The target is the putative ribose 1,5-bisphosphate phosphokinase PhnN from Vitreoscilla.

Target sequence: MGKGRLIYLMGASGSGKDTLIAQLKNHLSEAVYVPRRYITRPVNETQLEQHVYMPLEAFTAAKHEGLFAFHWQANGYQYAICQEIHTALDAGKMVLINGSREHFQALDDAWKNVCVPVYLAVSAEVQTARLLGRGRENLAQIEARVARSVAMLQHLPDECVVLDANQSVPAVYQQFMEHMQQLALLETAA

Starting minibinder sequence: QRRRRRRYFYRRRFRERIRVIFSPERFEGLSPSKRRKLEEILRKMFNGDNVLEFVREWVKILMQ

The predicted pose of the binder on its target:
């Protein structure tokens, strides 16, 4: 029978979440499902694969009709994922969510029971080097961003998988796969 | 009572996770003096004192 899981990916911009998703889609195309994310902000056409613009009125109507499995708000816009993920979960697939930390923390226990939270951590020296290279941040701003990464680790749930996102792309993928096997989510899910 | 057992496991898990962000092994190109300074700061973070202050020290050393 199906033993699907929500893989709830978290991490800073540039941590490699989209790259990991792409690798999983390429290597495990039958085992993986990436749902569309509906947002109330107009989107770039080149991102249609993962994002679908929905005017606020349509979003509100869809919410009232019970079409969303999740909906949340961030940065002044609303986001949603449709009930279609239930079909993928019932089929035993890994449903990949590029999600919000705030939304994950607000999930009820029923959803948390099927979630595997995953945090892609970027080292502080890499974060610092990237910010220095851009030249837009002063020392205090760099300190605040690194401190935020530390604070995130302090508040991650116990079950959260933490990946070292400074590794090569294949190494991050392999680390992810090792964790999934240890959690009995793939071949060892018996 | 205080959740003393939870604070103990929290500190252990934090130490395991913090090493992903602050890995001294990634300092291979740094001077021995700078590496020692960064390692000492990391030890202070593991002890749980004022983590933000130690992050500030850490960033300053990297920017030198």
């Amino acid at each position: 029978m199906g033993k699907g899981r929500l893989i709830y990916l978290m991490g800073a911009s540039g941590s490699g979440k989209d790259t990991l998703i792409a690798q999983l889609k390429n290597h495990l195309s039958e085992a993986v499902y990436v749902p569309r994310r509906y947002i109330t902000r107009p989107v770039n056409e080149t991102q249609l694969e993962q994002h679908v613009y929905m005017p606020l009125e349509a979003f509100t109507a869809a919410k009232h009709e019970g079409l969303f499995a999740f909906h949340w708000q961030a940065n002044g816009y609303q986001y949603a994922i449709c009930q279609e993920i239930h079909t993928a979960l019932d089929a035993g697939k890994m449903v990949l969510i590029n999600g919000s930390r705030e939304h994950f923390q607000a999930l009820d226990d029923a959803w948390k029971n099927v979630c595997v939270p995953v945090y892609l951590a970027v080292s502080a020296e890499v974060q610092t080097a990237r910010l220095l290279g851009r030249g837009r941040e002063n020392l205090a701003q760099i300190e605040a961003r690194v401190a935020r990464s530390v604070a995130m680790l302090q508040h991650l749930p116990d079950e959260c998988v933490v990946l070292d996102a400074n590794q090569s792309v294949p190494a991050v993928y392999q680390q992810f796969m090792e964790h999934m096997q240890q959690l009995a989510l793939l071949e060892t899910a018996a | 009572q205080r959740r003393r057992r939870r604070r103990y496991f929290y500190r252990r898990r934090f130490r395991e996770r913090i090493r992903v962000i602050f890995s001294p092994e990634r300092f291979e190109g740094l001077s021995p003096s700078k590496r020692r300074k960064l390692e000492e700061i990391l030890r202070k973070m593991f002890n749980g004192d004022n983590v933000l202050e130690f992050v500030r020290e850490w960033v300053k050393i990297l920017m030198q």

Every structure and binding outcome described here is a computational prediction, not a measurement.

The first design makes three substitutions in the binder: I18V in helix 1, F22K in the loop after it and W58K in helix 3. Following these, the target is predicted to be bound worse than by the starting sequence. Originally, I18 lies against target V150, F22 against target A124, V146 and V150, and W58 against target A124 and E125. The variant cannot be placed reliably on the target. Trading aromatic rings for lysines probably suits this largely nonpolar surface poorly, though the three effects cannot be separated. The starting binder remains the parent sequence, on which the next design is built.

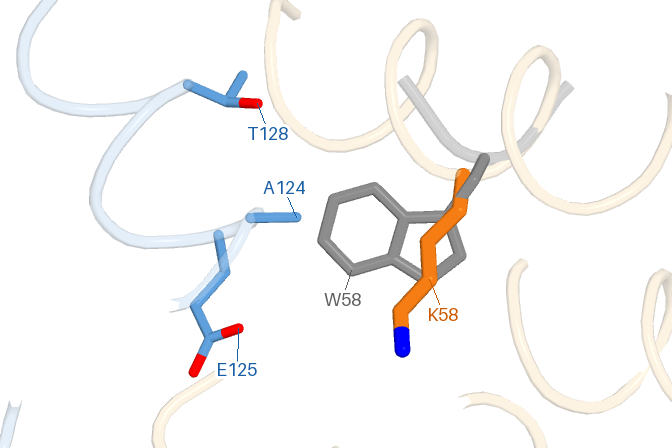
W58K laid onto the parent's pose near target A124, E125 and T128, with the old side chain gray, the new one orange and target residues blue. Throughout, dashed lines are the polar contacts of just the one model drawn; only those that persist from model to model count as bonds in the text.

What R56A and K60R produce together in binder helix 3 is weaker predicted binding. In the parent sequence, R56 forms a salt bridge with target E143, and K60 rests on target L139. Losing the charge pair is a plausible cause, but the variant has no dependable pose and either substitution could be responsible. The pair is not kept.

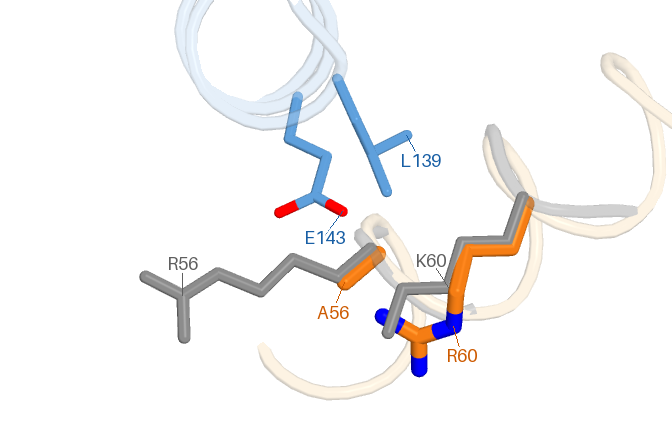
R56A and K60R beside target L139 and E143.

The V20A variant, altered in helix 1, is expected to bind less avidly than the parent sequence. Binder V20 sits against target A121 and D164, whereas with alanine the binder's placement is uncertain. Since the substitution only trims the side chain, the inference is that this site needs more bulk than a methyl group. V20 stays.

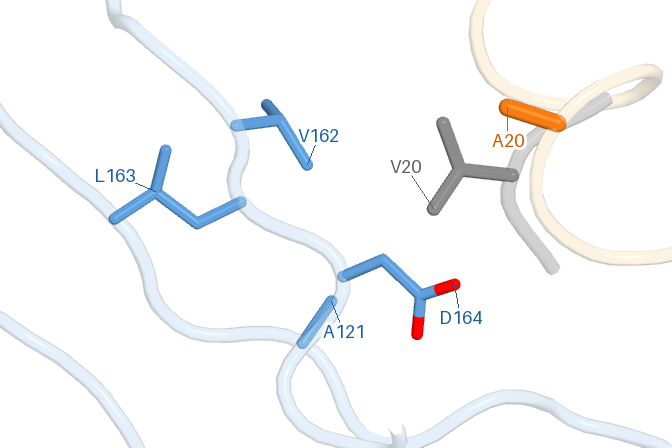
V20A with target A121, V162, L163 and D164.

When it comes to L52E and V55A, both in helix 3, predicted binding gets better. Binder L52 only grazes target A147, while E52 lies against both A147 and A151. Position 55 exchanges target V146 for V150 and keeps A147. Elsewhere, binder G48 gains a backbone hydrogen bond to target Q154, binder V51 also reaches Q154, and binder K60 meets target E143, although binder W58 leaves target E125. Such scattered changes suggest that the helix settles differently, perhaps because alanine allows a closer approach or glutamate suits a partly exposed site. Neither can be credited alone, and both enter the parent sequence.

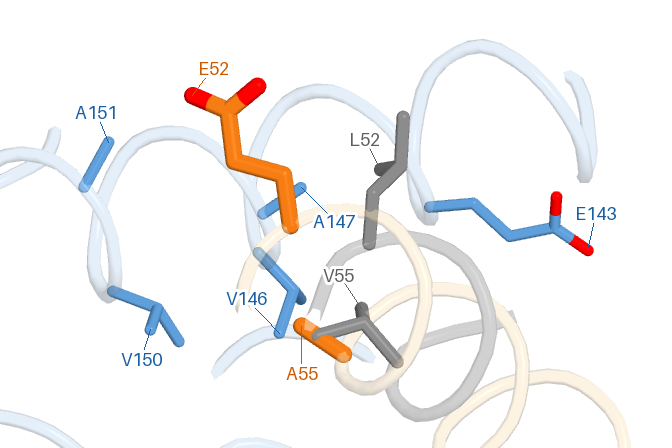
L52E and V55A facing target E143, V146, A147, V150 and A151.

Following F14W in helix 1, the target is predicted to be bound better than by the parent sequence. Both the old and new rings lie on target L153 and Q154, and the only other change is that binder I21 loses touch with target S123. No new partner accounts for the gain, though the larger indole may cover the same patch more fully. W14 is carried forward.

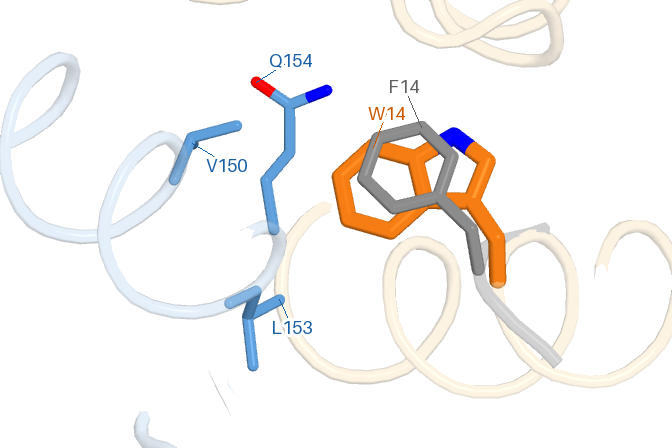
F14W next to target V150, L153 and Q154.

The next design combines I21V in helix 1, R26L in the following loop and E52D in helix 3, and what it produces is far weaker computed binding. In the parent sequence, I21 makes a backbone-to-backbone hydrogen bond with target A124 and contacts A124 and L153. Binder R26 forms a salt bridge with target D164, and binder E52 covers target A147 and A151. No trustworthy pose emerges for the variant. Shortening two contacting side chains and removing a charge could each contribute, and all three substitutions are dropped.

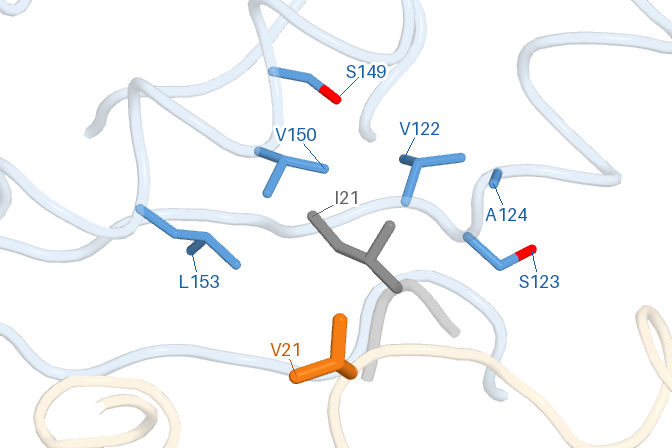
I21V superimposed on the parent's pose, near target S123, A124, S149, V150 and L153.

The variant with K60R alone, in helix 3, is expected to bind more avidly than the parent sequence. Binder K60 touches target E143, and R60 keeps that contact while adding a salt bridge. The charge is the same, so the benefit probably comes from arginine's reach and its flat guanidinium group, which pairs well with a carboxylate. This casts suspicion on R56A in the earlier pairing, although the parent was different then. R60 is adopted.

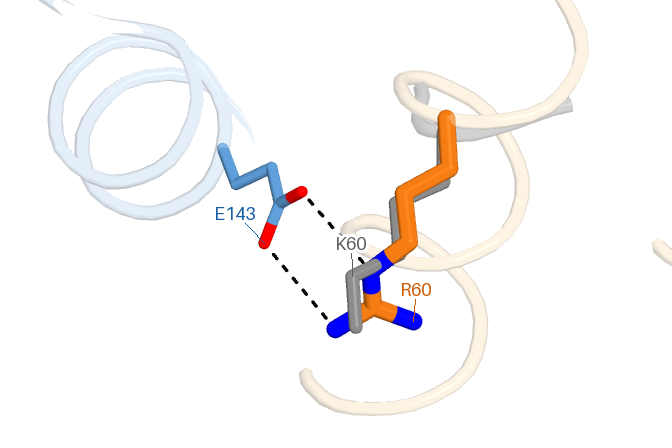
K60R beside target E143.

With R17N in helix 1 and E52D in helix 3, modelled binding gets much worse. Binder R17 lies along target L153 and V162 and hydrogen bonds to the target backbone at P157, D158 and C160. N17 keeps the nonpolar contacts but loses those bonds, presumably because it is too short. Binder D52 loses target A151 and only brushes A147. A new contact between binder W58 and target A124 does not compensate. Both positions appear to need length, though their shares of the loss are unknown. The parent sequence is unchanged.

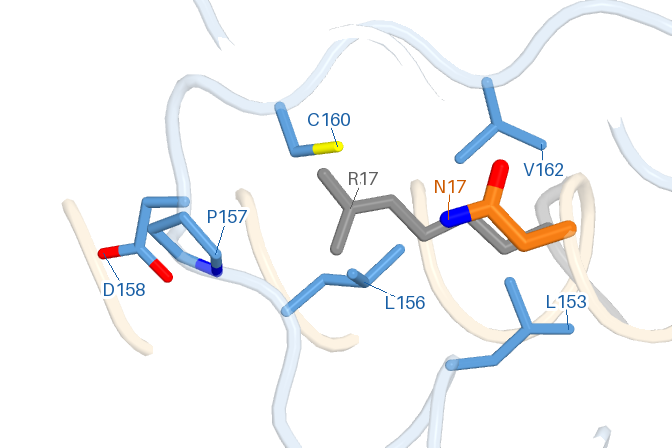
R17N among target L153, P157, D158, C160 and V162.

Following R56A alone, in helix 3, the target is predicted to be bound far worse than by the parent sequence. Here binder R56 stretches across target E143 and A147 without a salt bridge, and alanine retains only E143. Binder F22 also loses target V146, while binder V51 picks up target Q154. Arginine therefore seems valuable for the surface its long side chain covers, and perhaps for its charge near an acidic residue. R56 stays.

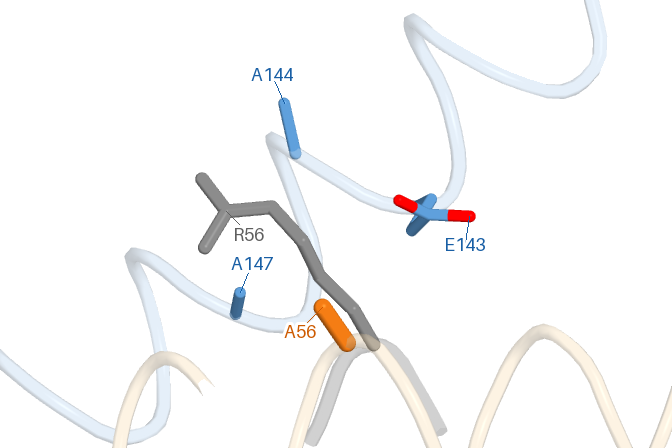
R56A with target E143, A144 and A147.

What M63S produces, at the end of helix 3, is weaker predicted binding. Binder M63 nestles against target T128, L132 and L139, whereas serine scarcely reaches L139. A flexible nonpolar side chain suits these leucines, and a short polar one probably leaves them uncovered. The parent sequence keeps M63.

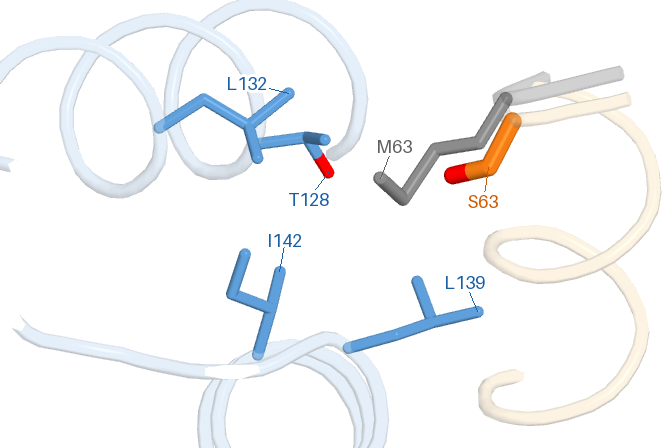
M63S near target T128, L132, L139 and I142.

The E52Y variant, altered in helix 3, is expected to bind much less avidly than the parent sequence. Tyrosine keeps target A147 but contacts R148 in place of A151. Other interactions appear: binder Y10 hydrogen bonds to target Q154, binder V51 touches Q154, and binder R56 forms a salt bridge with target E143. However, binder F22 loses target V146 and binder V51 loses target V150. The bulky ring may shift the binder off these central valines, at a cost that added polar contacts cannot repay. E52 is retained.

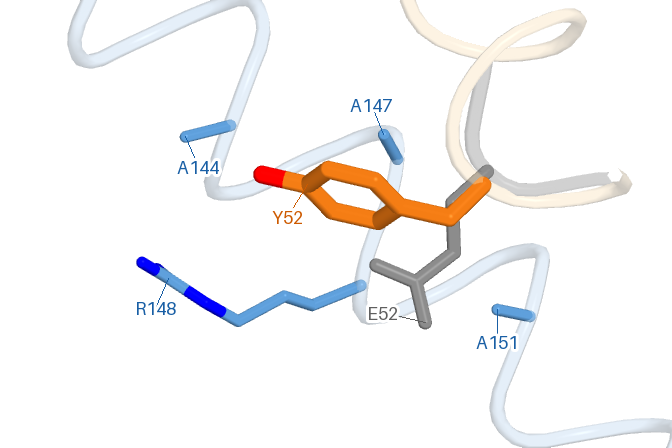
E52Y facing target A144, A147, R148 and A151.

When it comes to R26E in the loop and E52K in helix 3, predicted binding gets far worse. Both reverse a charge. Glutamate replaces the arginine that pairs with target D164 and would be expected to repel it. Lysine replaces the glutamate on target A147 and A151, and may be unwelcome near target R148. The variant's placement is too uncertain to confirm either idea, and neither substitution is kept.

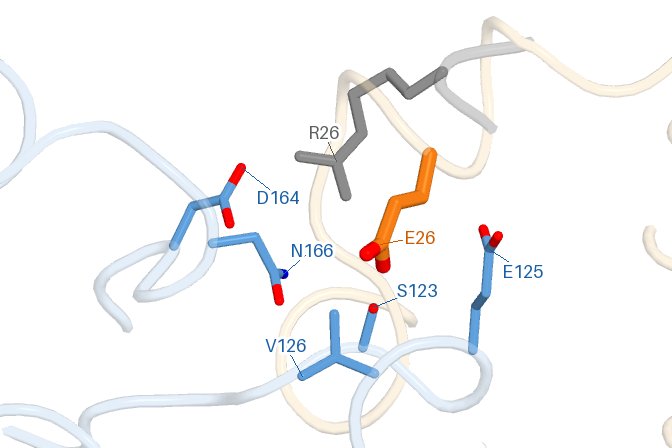
R26E laid onto the parent's pose, with target S123, E125, D164 and N166.

Following I21N in helix 1, F22L in the adjoining loop and R56Y in helix 3, the target is predicted to be bound far worse than by the parent sequence. Beforehand, I21 contacts target A124 and L153, F22 covers target A124, V146 and V150, and R56 spans target E143 and A147. With no reliable pose for the variant, the explanation rests on chemistry: an amide enters a nonpolar site, an aromatic ring disappears, and a positive charge near E143 is removed. Any of these could matter, and the design is set aside.

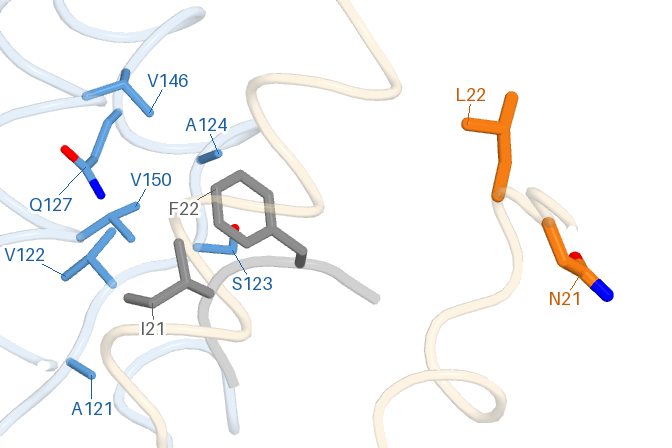
I21N and F22L superimposed on the parent's pose, near target S123, A124, V146 and V150.

What Y10R, V20L and I21M produce together in helix 1 is tighter predicted binding. Binder position 10 only skims target D158 with either side chain. Binder L20 keeps target A121 and D164 and adds a backbone hydrogen bond to target N166. Binder M21 preserves the backbone bond to target A124, while its packing shifts from A124 and L153 to S149, V150 and L153. Meanwhile, binder A55 loses target A147 and binder L62 loses target T128. The longer nonpolar side chains may fit this surface better, but no substitution is tested alone. All three join the parent sequence.

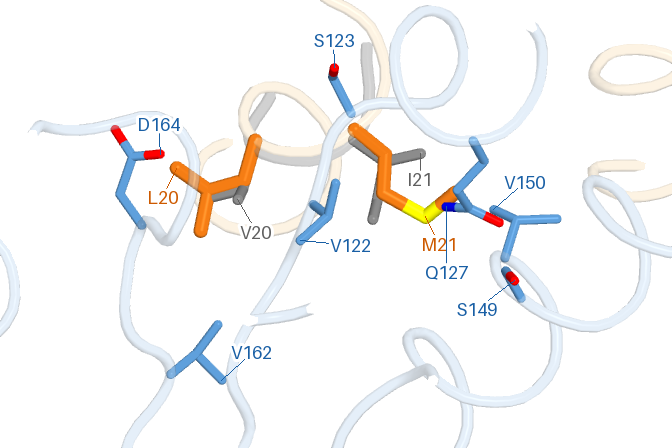
V20L and I21M among target V122, S123, S149, V150, V162 and D164.

The G48I variant, altered in the loop before helix 3, is expected to bind far less avidly than the parent sequence. The backbone of binder G48 hydrogen bonds to target Q154, and with isoleucine there is no convincing bound arrangement. Glycine permits tight turns and close approaches, either of which a branched side chain could obstruct. G48 stays.

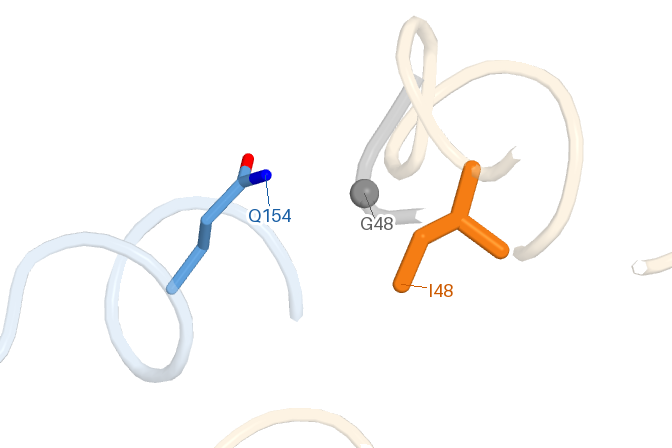
G48I laid onto the parent's pose beside target Q154.

The best design overall carries Y10R, F14W, V20L, I21M, L52E, V55A and K60R. It is predicted to bind far better than the starting sequence, and its interface is modelled with confidence.

Final sequence: QRRRRRRYFRRRRWRERIRLMFSPERFEGLSPSKRRKLEEILRKMFNGDNVEEFAREWVRILMQ

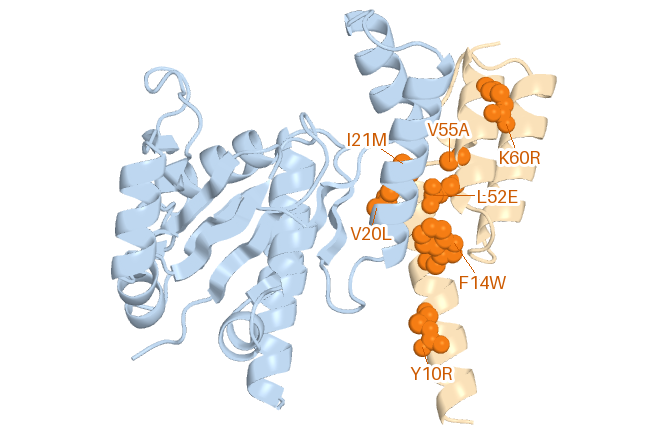
The whole final complex, with the target pale blue, the binder pale orange and the side chains that differ from the start as orange spheres.

The predictions favor a binder that covers the nonpolar face around target V146, V150 and L153. From helix 1 and its loop, that means a large aromatic at binder position 14, methionine at 21 and phenylalanine at 22. Helix 3 contributes the smaller V51, A55 and V59. At the edges, binder position 20 prefers a nonpolar side chain larger than alanine, and position 63 a long one that reaches target L132 and L139.

Around this core, the predictions favor arginine at binder position 17 for the target backbone at P157, D158 and C160, and at 56 and 60 beside target E143. Binder R13 pairs with target D158 but is never varied. Binder R26 pairs with target D164 in earlier designs and ends up against target N166. Glutamate is the preferred residue among those tried at binder position 52, and the backbone bonds from binder M21 to target A124 and from binder G48 to target Q154 appear worth preserving. The evidence is most direct at binder positions 14, 20, 48, 52, 56, 60 and 63, which are each changed alone.

The predictions disfavor small side chains at binder positions 20, 56 and 63, isoleucine in place of G48, and tyrosine at 52. Less certainly, because the substitutions come in groups, they also disfavor shortening R17 or E52, removing the positive charge at 26, and putting polar or charged side chains at 21 and 22.